Designing a helical minibinder against a DinB family protein

The starting design is a 63-residue minibinder that lays two helices against its target, a DinB family protein from Telluribacter.

Target sequence: MKTDYAVSDLIEEVTRAHVNILARVNDELERLTEVQKSWKPAADQWSIVECLAHLNLSNTYYIRQIQKKTDDARRVEVNPGDKRFSMSANGKLMLKVLDPASKMKIPAPLSARPRSNPDPNAVFERFNELENLFLELVPQTAKLDLEQEKVISPFVSWLKFRVGDVLLFLTAHTQRHVNQAFRVMQAPNFPLT

Starting binder: SKLEKKLRSLQEDLRNLKEALSYVKGSKSMSPEDKKGLIKLIKEQMKETIEAIEKVIEEIKKQ

The predicted pose of the binder on its target:
């Protein structure tokens, strides 16, 4: 698990990951029917649209804080290639929890749990909106001190992350639930139309 | 100094992990299996952080 970066490499890696995520969602999931998007593998398992609705809810909280920081920031004349970022212990812990090999199921906070029967068109539109906003914000974070600027967790107010931690685990979190959405499409009883 | 700043940052990390551990141990919403797994991960991260603190302290002593 990589936990130390040149800031320019961090920005490039995060950008590339989200470009790929957005392309795959638009090419492979958005073309599904509304029945397919809303289909649940079991009563206690999320549909494709519920996975994306969860991401829309959870990622909005982090993206809003980052956007405010980049909007408020004074320009700092720093060469991004010379700056480094190291993850906090909380950030490293979060990446371990989000690791694909982890079988741990931590309940989503109430504010990030999708509504029953989310509207697929609205959810996909919002997902695209948030991902494009994030892609625009990521390079702007180069003007921040990625270690000193903090983001507060939606779970508990004492759980703090560095902005750089959030860039990394928001990527891992988004990939995890997009992968979950793809697994729904592969389920044995997934509808053909 | 750079080493003293690093030490303070690692000590803050350890405090934050101790708070996370206390929160998880007190949680009633997590299954016993998930709680056990998360406690194990937190303790492993604490051990790593403590080892890093010890190394920085030794480096400071060599100055």
């Amino acid at each position: 698990m990589k936990t130390d970066y040149a800031v320019s490499d961090l920005i490039e890696e995060v950008t590339r990951a989200h470009v790929n995520i957005l392309a795959r969602v638009n090419d492979e999931l958005e073309r599904l029917t509304e029945v397919q998007k809303s289909w649940k593998p079991a009563a206690d398992q999320w549909s494709i649209v519920e996975c994306l609705a969860h991401l829309n809810l959870s990622n909005t909280y982090y993206i809003r804080q980052i956007q405010k920081k980049t909007d408020d920031a004074r320009r700092v004349e720093v060469n991004p290639g010379d700056k480094r970022f190291s993850m906090s212990a909380n950030g490293k812990l979060m990446l371990k929890v989000l690791d694909p090999a982890s079988k741990m199921k931590i309940p989503a906070p109430l504010s990030a749990r999708p509504r029953s029967n989310p509207d697929p068109n609205a959810v996909f539109e919002r997902f695209n909106e948030l991902e494009n906003l994030f892609l625009e914000l990521v390079p702007q974070t180069a003007k921040l001190d990625l270690e000193q600027e903090k983001v507060i967790s939606p779970f508990v107010s004492w759980l703090k992350f560095r902005v750089g931690d959030v860039l990394l685990f928001l990527t891992a979190h988004t990939q995890r639930h997009v992968n979950q959405a793809f697994r729904v499409m592969q389920a044995p009883n997934f509808p053909l139309t | 100094s750079k080493l003293e700043k690093k030490l303070r940052s690692l000590q803050e990390d350890l405090r934050n992990l101790k708070e996370a551990l206390s929160y998880v141990k007190g949680s009633k919403s997590m299954s016993p299996e998930d709680k056990k797994g998360l406690i194990k991960l937190i303790k492993e991260q604490m051990k790593e952080t403590i080892e890093a603190i010890e190394k920085v302290i030794e480096e400071i002593k060599k100055q």

Every structure here is computed, and every judgment of binding comes from a prediction rather than a measurement.

On the binder's first helix, S9 hydrogen-bonds to target R162, D13 and L17 meet the target around S88 and A89, and E19, A20 and Y23 gather at target W158. On the second, D34, L38 and L41 follow the target loop from M104 to I106, while I42 and Q45 face the target helix bearing A89, K92, L93 and K96. Each mutant is made from the running best and compared with it.

The first mutant, Y23H, changes a tyrosine that rests against target V156 and W158. It ranks higher and becomes the running best. Histidine keeps the W158 contact and gives up V156, so a smaller ring seems sufficient, though the contacts do not explain why it is preferred.

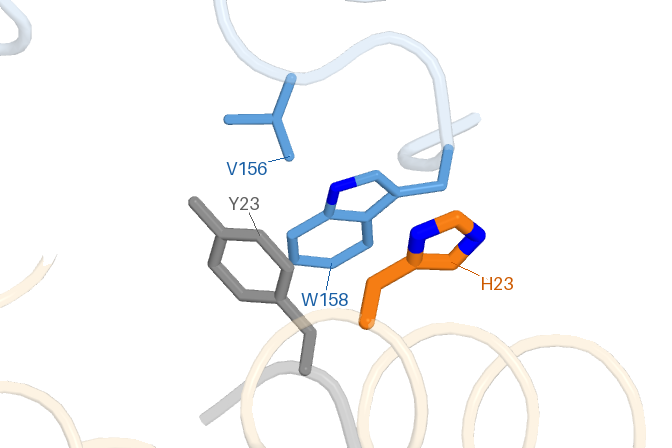
Y23H beside target V156 and W158, with the old side chain gray, the new one orange and target residues blue. Throughout, dashed lines are the polar contacts of just the one model drawn; a bond that most other predictions lack is treated as absent in the text.

E48P replaces a second-helix glutamate that forms a salt bridge with target K96. The ranking hardly moves, and the change is not kept. Proline makes no lasting target contact, and binder Q45 loses its hydrogen bond to K96. New contacts elsewhere, including a salt bridge from binder D13 to target R162, may offset these losses.

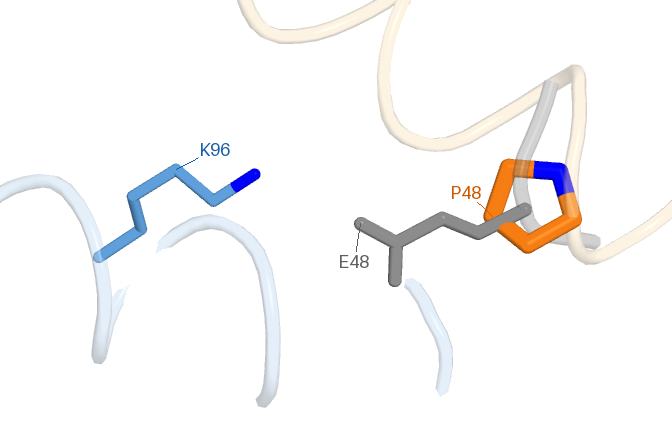
E48P shown with target K96.

In L17F, a leucine lying against target A89 becomes phenylalanine. This mutant ranks far lower, and its position on the target cannot be predicted reliably. The ring may be too bulky for a spot so close to the target helix.

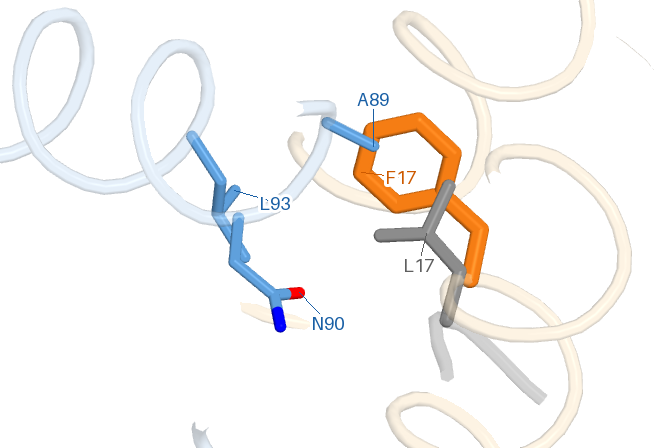
L17F near target A89, N90 and L93.

L41D puts aspartate in place of the leucine touching target M104. The modelled interaction gets much weaker. Aspartate lies against target K96 instead, and binder E44 gains a salt bridge to that lysine, but binder Q45 loses its K96 hydrogen bond and its contact with target A89. A charge is probably a poor substitute for nonpolar packing here.

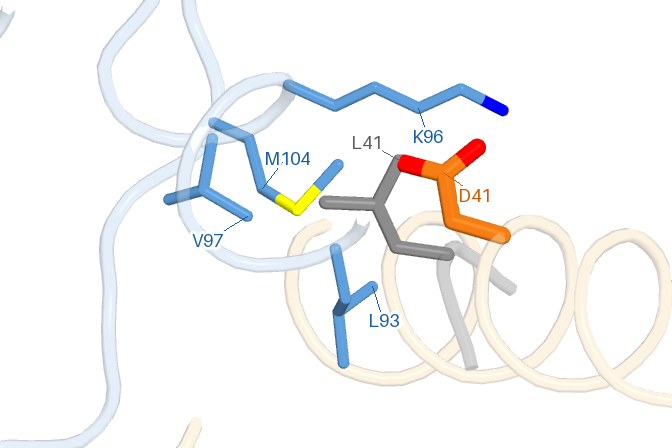
L41D among target L93, K96, V97 and M104.

D13E lengthens an aspartate that nestles against target S88 and A89 and hydrogen-bonds to the A89 backbone. The change is expected to hurt. Glutamate retains those contacts and even adds a salt bridge to target R162, so the contacts offer no explanation. Perhaps the longer side chain reaches the same backbone group less comfortably.

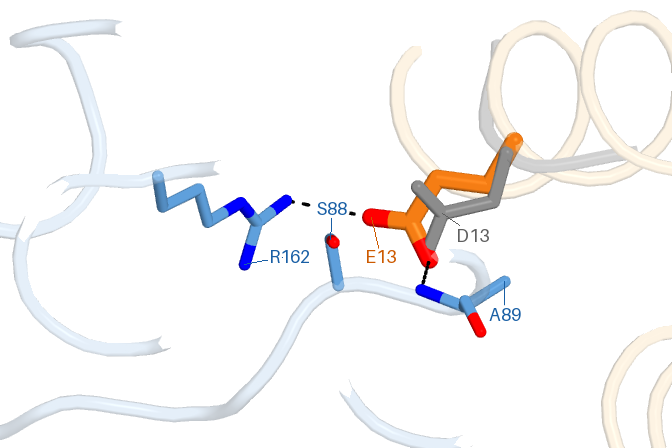
D13E with target S88, A89 and R162.

The next mutant combines D13S, at that same aspartate, with Q45Y, at a glutamine that touches target A89 and K92 and hydrogen-bonds to K96. It ranks far below the running best and has no trustworthy placement. Serine may be too short or tyrosine too large, but their effects cannot be separated.

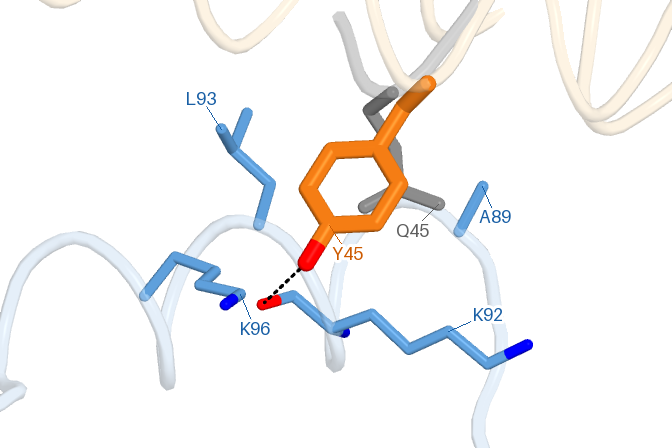
Q45Y facing target A89, K92, L93 and K96.

A20W, D34V, L38I and I42Y arrive together, replacing residues that touch target W158, P107, I106 and L93, respectively. The set is expected to hurt badly, and how the binder would sit becomes uncertain. Crowding by the new aromatic rings is plausible, although no single change can be blamed.

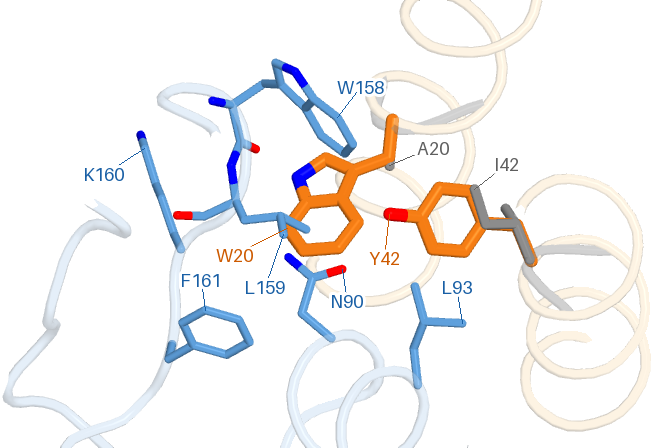
A20W and I42Y, overlaid on the earlier design's pose, with target N90, L93 and W158 through F161.

N16D and A20G alter the first helix, where the asparagine grazes target N90 and the alanine rests on target W158. The modelled interaction gets stronger, and both changes join Y23H in the running best. D16 lightly brushes target N90 and K160, G20 only just reaches W158, and binder E12 gains a salt bridge to K160. Extra negative charge near that lysine may help, as may extra room beside the tryptophan.

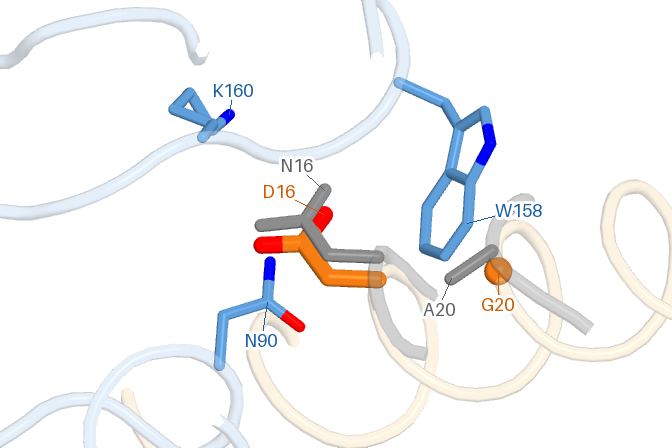
N16D and A20G beside target N90, W158 and K160.

Another mutant carries E12M, L17F, D34E and L38I. Beforehand, E12 pairs with target K160, L17 touches target A89, D34 skims the target loop around K105, and L38 meets target M104. The result ranks far lower, with no dependable binding geometry. L17F was very damaging alone and could account for this, leaving the other changes unresolved.

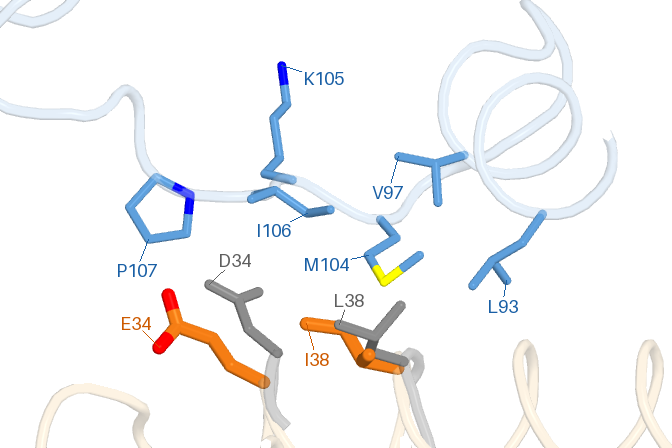
L38I and D34E, overlaid on the earlier design's pose, with target L93, V97 and M104 through P107.

L41E swaps the leucine beside target M104 for glutamate. The mutant ranks lower. Glutamate reaches target L93 and M104 and forms a salt bridge with K96, but binder Q45 again loses its A89 contact and K96 hydrogen bond. Both acids tried at position 41 thus appear to disturb a neighbor while putting charge where leucine fits better.

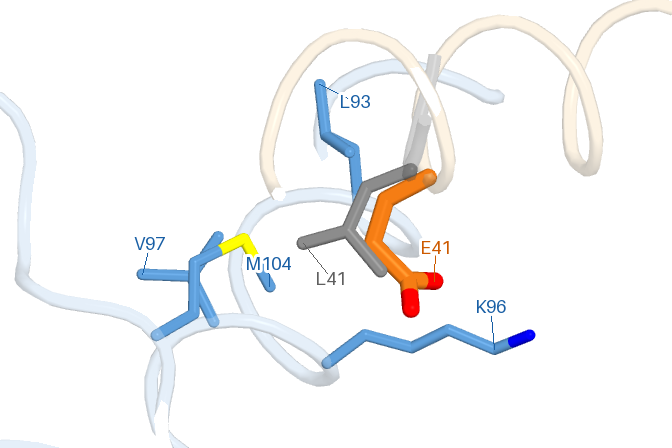
L41E among target L93, K96, V97 and M104.

E12A and Q45M replace the glutamate paired with target K160 and the glutamine that meets target A89, K92 and K96. Together they make the modelled interaction much weaker. Methionine spreads across A89, K92, L93 and K96, and binder L41 gains L93, but A12 holds no stable contact and binder D13 slips off target S88. The lost salt bridge is a reasonable suspect, though neither change is tested alone.

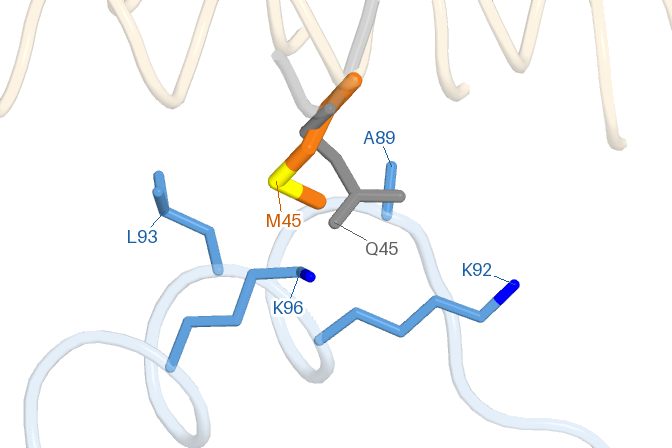
Q45M facing target A89, K92, L93 and K96.

V24L enlarges a first-helix valine that has no persistent contact with the target. It is expected to hurt, so valine stays. Leucine makes no persistent contact either, which leaves the result unexplained by the interface.

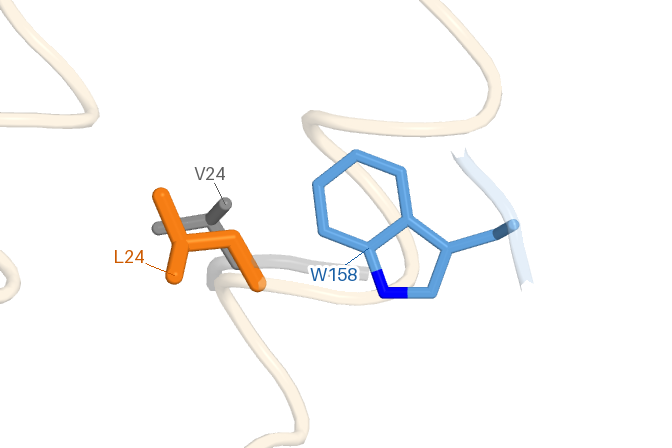
V24L shown with target W158.

Q45L changes only the glutamine that lies on target A89 and K92 and hydrogen-bonds to K96. This mutant ranks higher and takes over as the running best. Leucine settles against target K92, L93 and K96, and binder L41 also reaches L93. Lysine has a long hydrocarbon stem, so these target residues probably offer a nonpolar patch worth more than the hydrogen bond. Methionine reached the same patch, suggesting that its mutant suffered from E12A or from a less suitable side-chain shape.

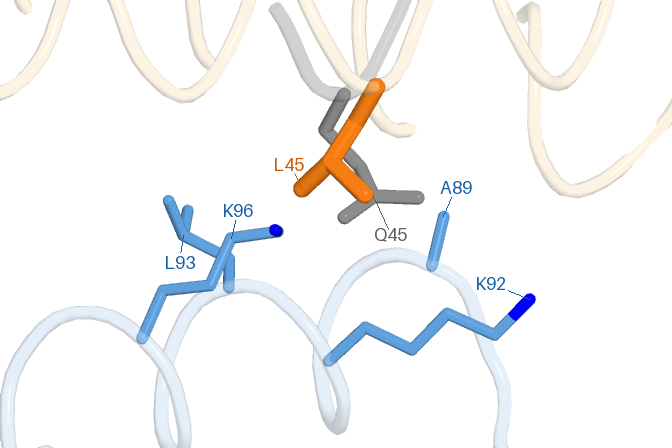
Q45L facing target A89, K92, L93 and K96.

S9A, E19I, G37E and E59A come as a group. S9 hydrogen-bonds to target R162, E19 leans on target W158, G37 scarcely reaches target M104, and E59 has no regular partner on the target. The combination is expected to help, and all four changes are carried forward. E37 now lies against M104, which binder L41 leaves, while A9 and I19 only brush their former partners. The new packing may contribute, but the credit cannot be assigned.

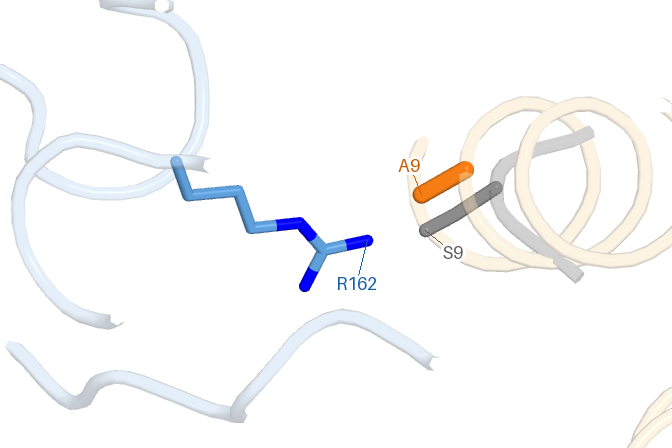
S9A beside target R162.

R15M replaces a first-helix arginine that makes no sustained target contact. The modelled interaction is essentially unchanged, and the running best stands. Binder D34 gains a contact with target K105, but methionine itself finds no partner, consistent with a position that matters little to the interface.

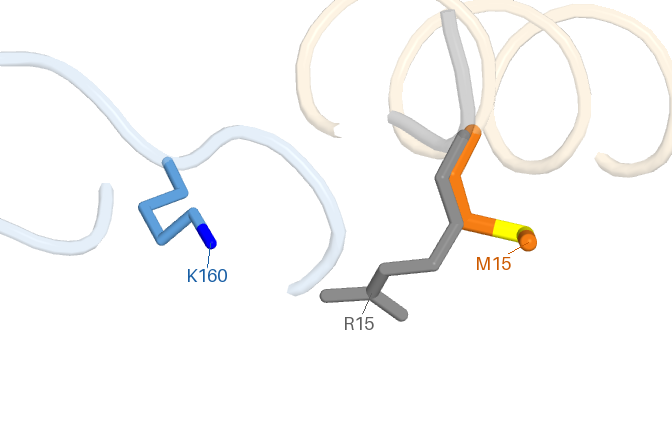
R15M shown with target K160.

The best design overall carries S9A, N16D, E19I, A20G, Y23H, G37E, Q45L and E59A. It ranks far higher than the start, and its interface is predicted with confidence.

Final binder: SKLEKKLRALQEDLRDLKIGLSHVKGSKSMSPEDKKELIKLIKELMKETIEAIEKVIEAIKKQ

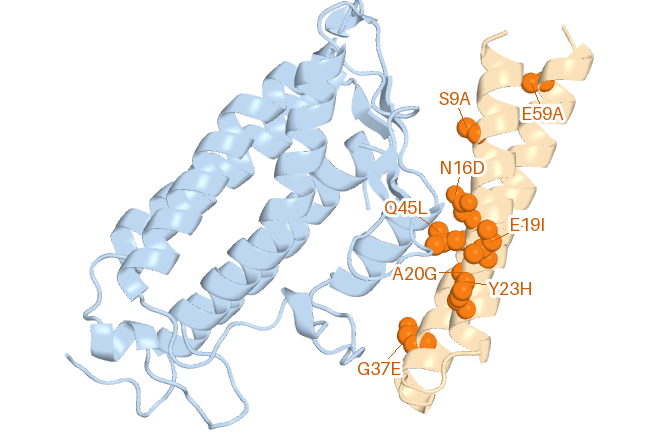
The final complex, with the target pale blue, the binder pale orange and side chains that differ from the start as orange spheres.

The predictions favor a binder with an acidic first helix and a nonpolar patch on the second. In the final model, binder E12 forms salt bridges with target K150 and K160, and D16 also pairs with K160. Binder D13 holds the target's A89 backbone and pairs with R162, and aspartate is preferred to glutamate there. Around target W158, the favored design uses modest side chains, with H23 and V24 making contact and glycine at position 20.

On the second helix, binder L38, L41, I42 and L45 cluster around target L93, with L45 also covering K92 and K96, while D34 and E37 engage the target loop around M104. The predictions argue against acids at position 41, phenylalanine at 17 and leucine at 24. Less certainly, because the changes came in groups, they discourage removing E12 or placing large rings at 20, 42 and 45. For this target, they favor side chains of the right size and polarity over ones that merely add a salt bridge.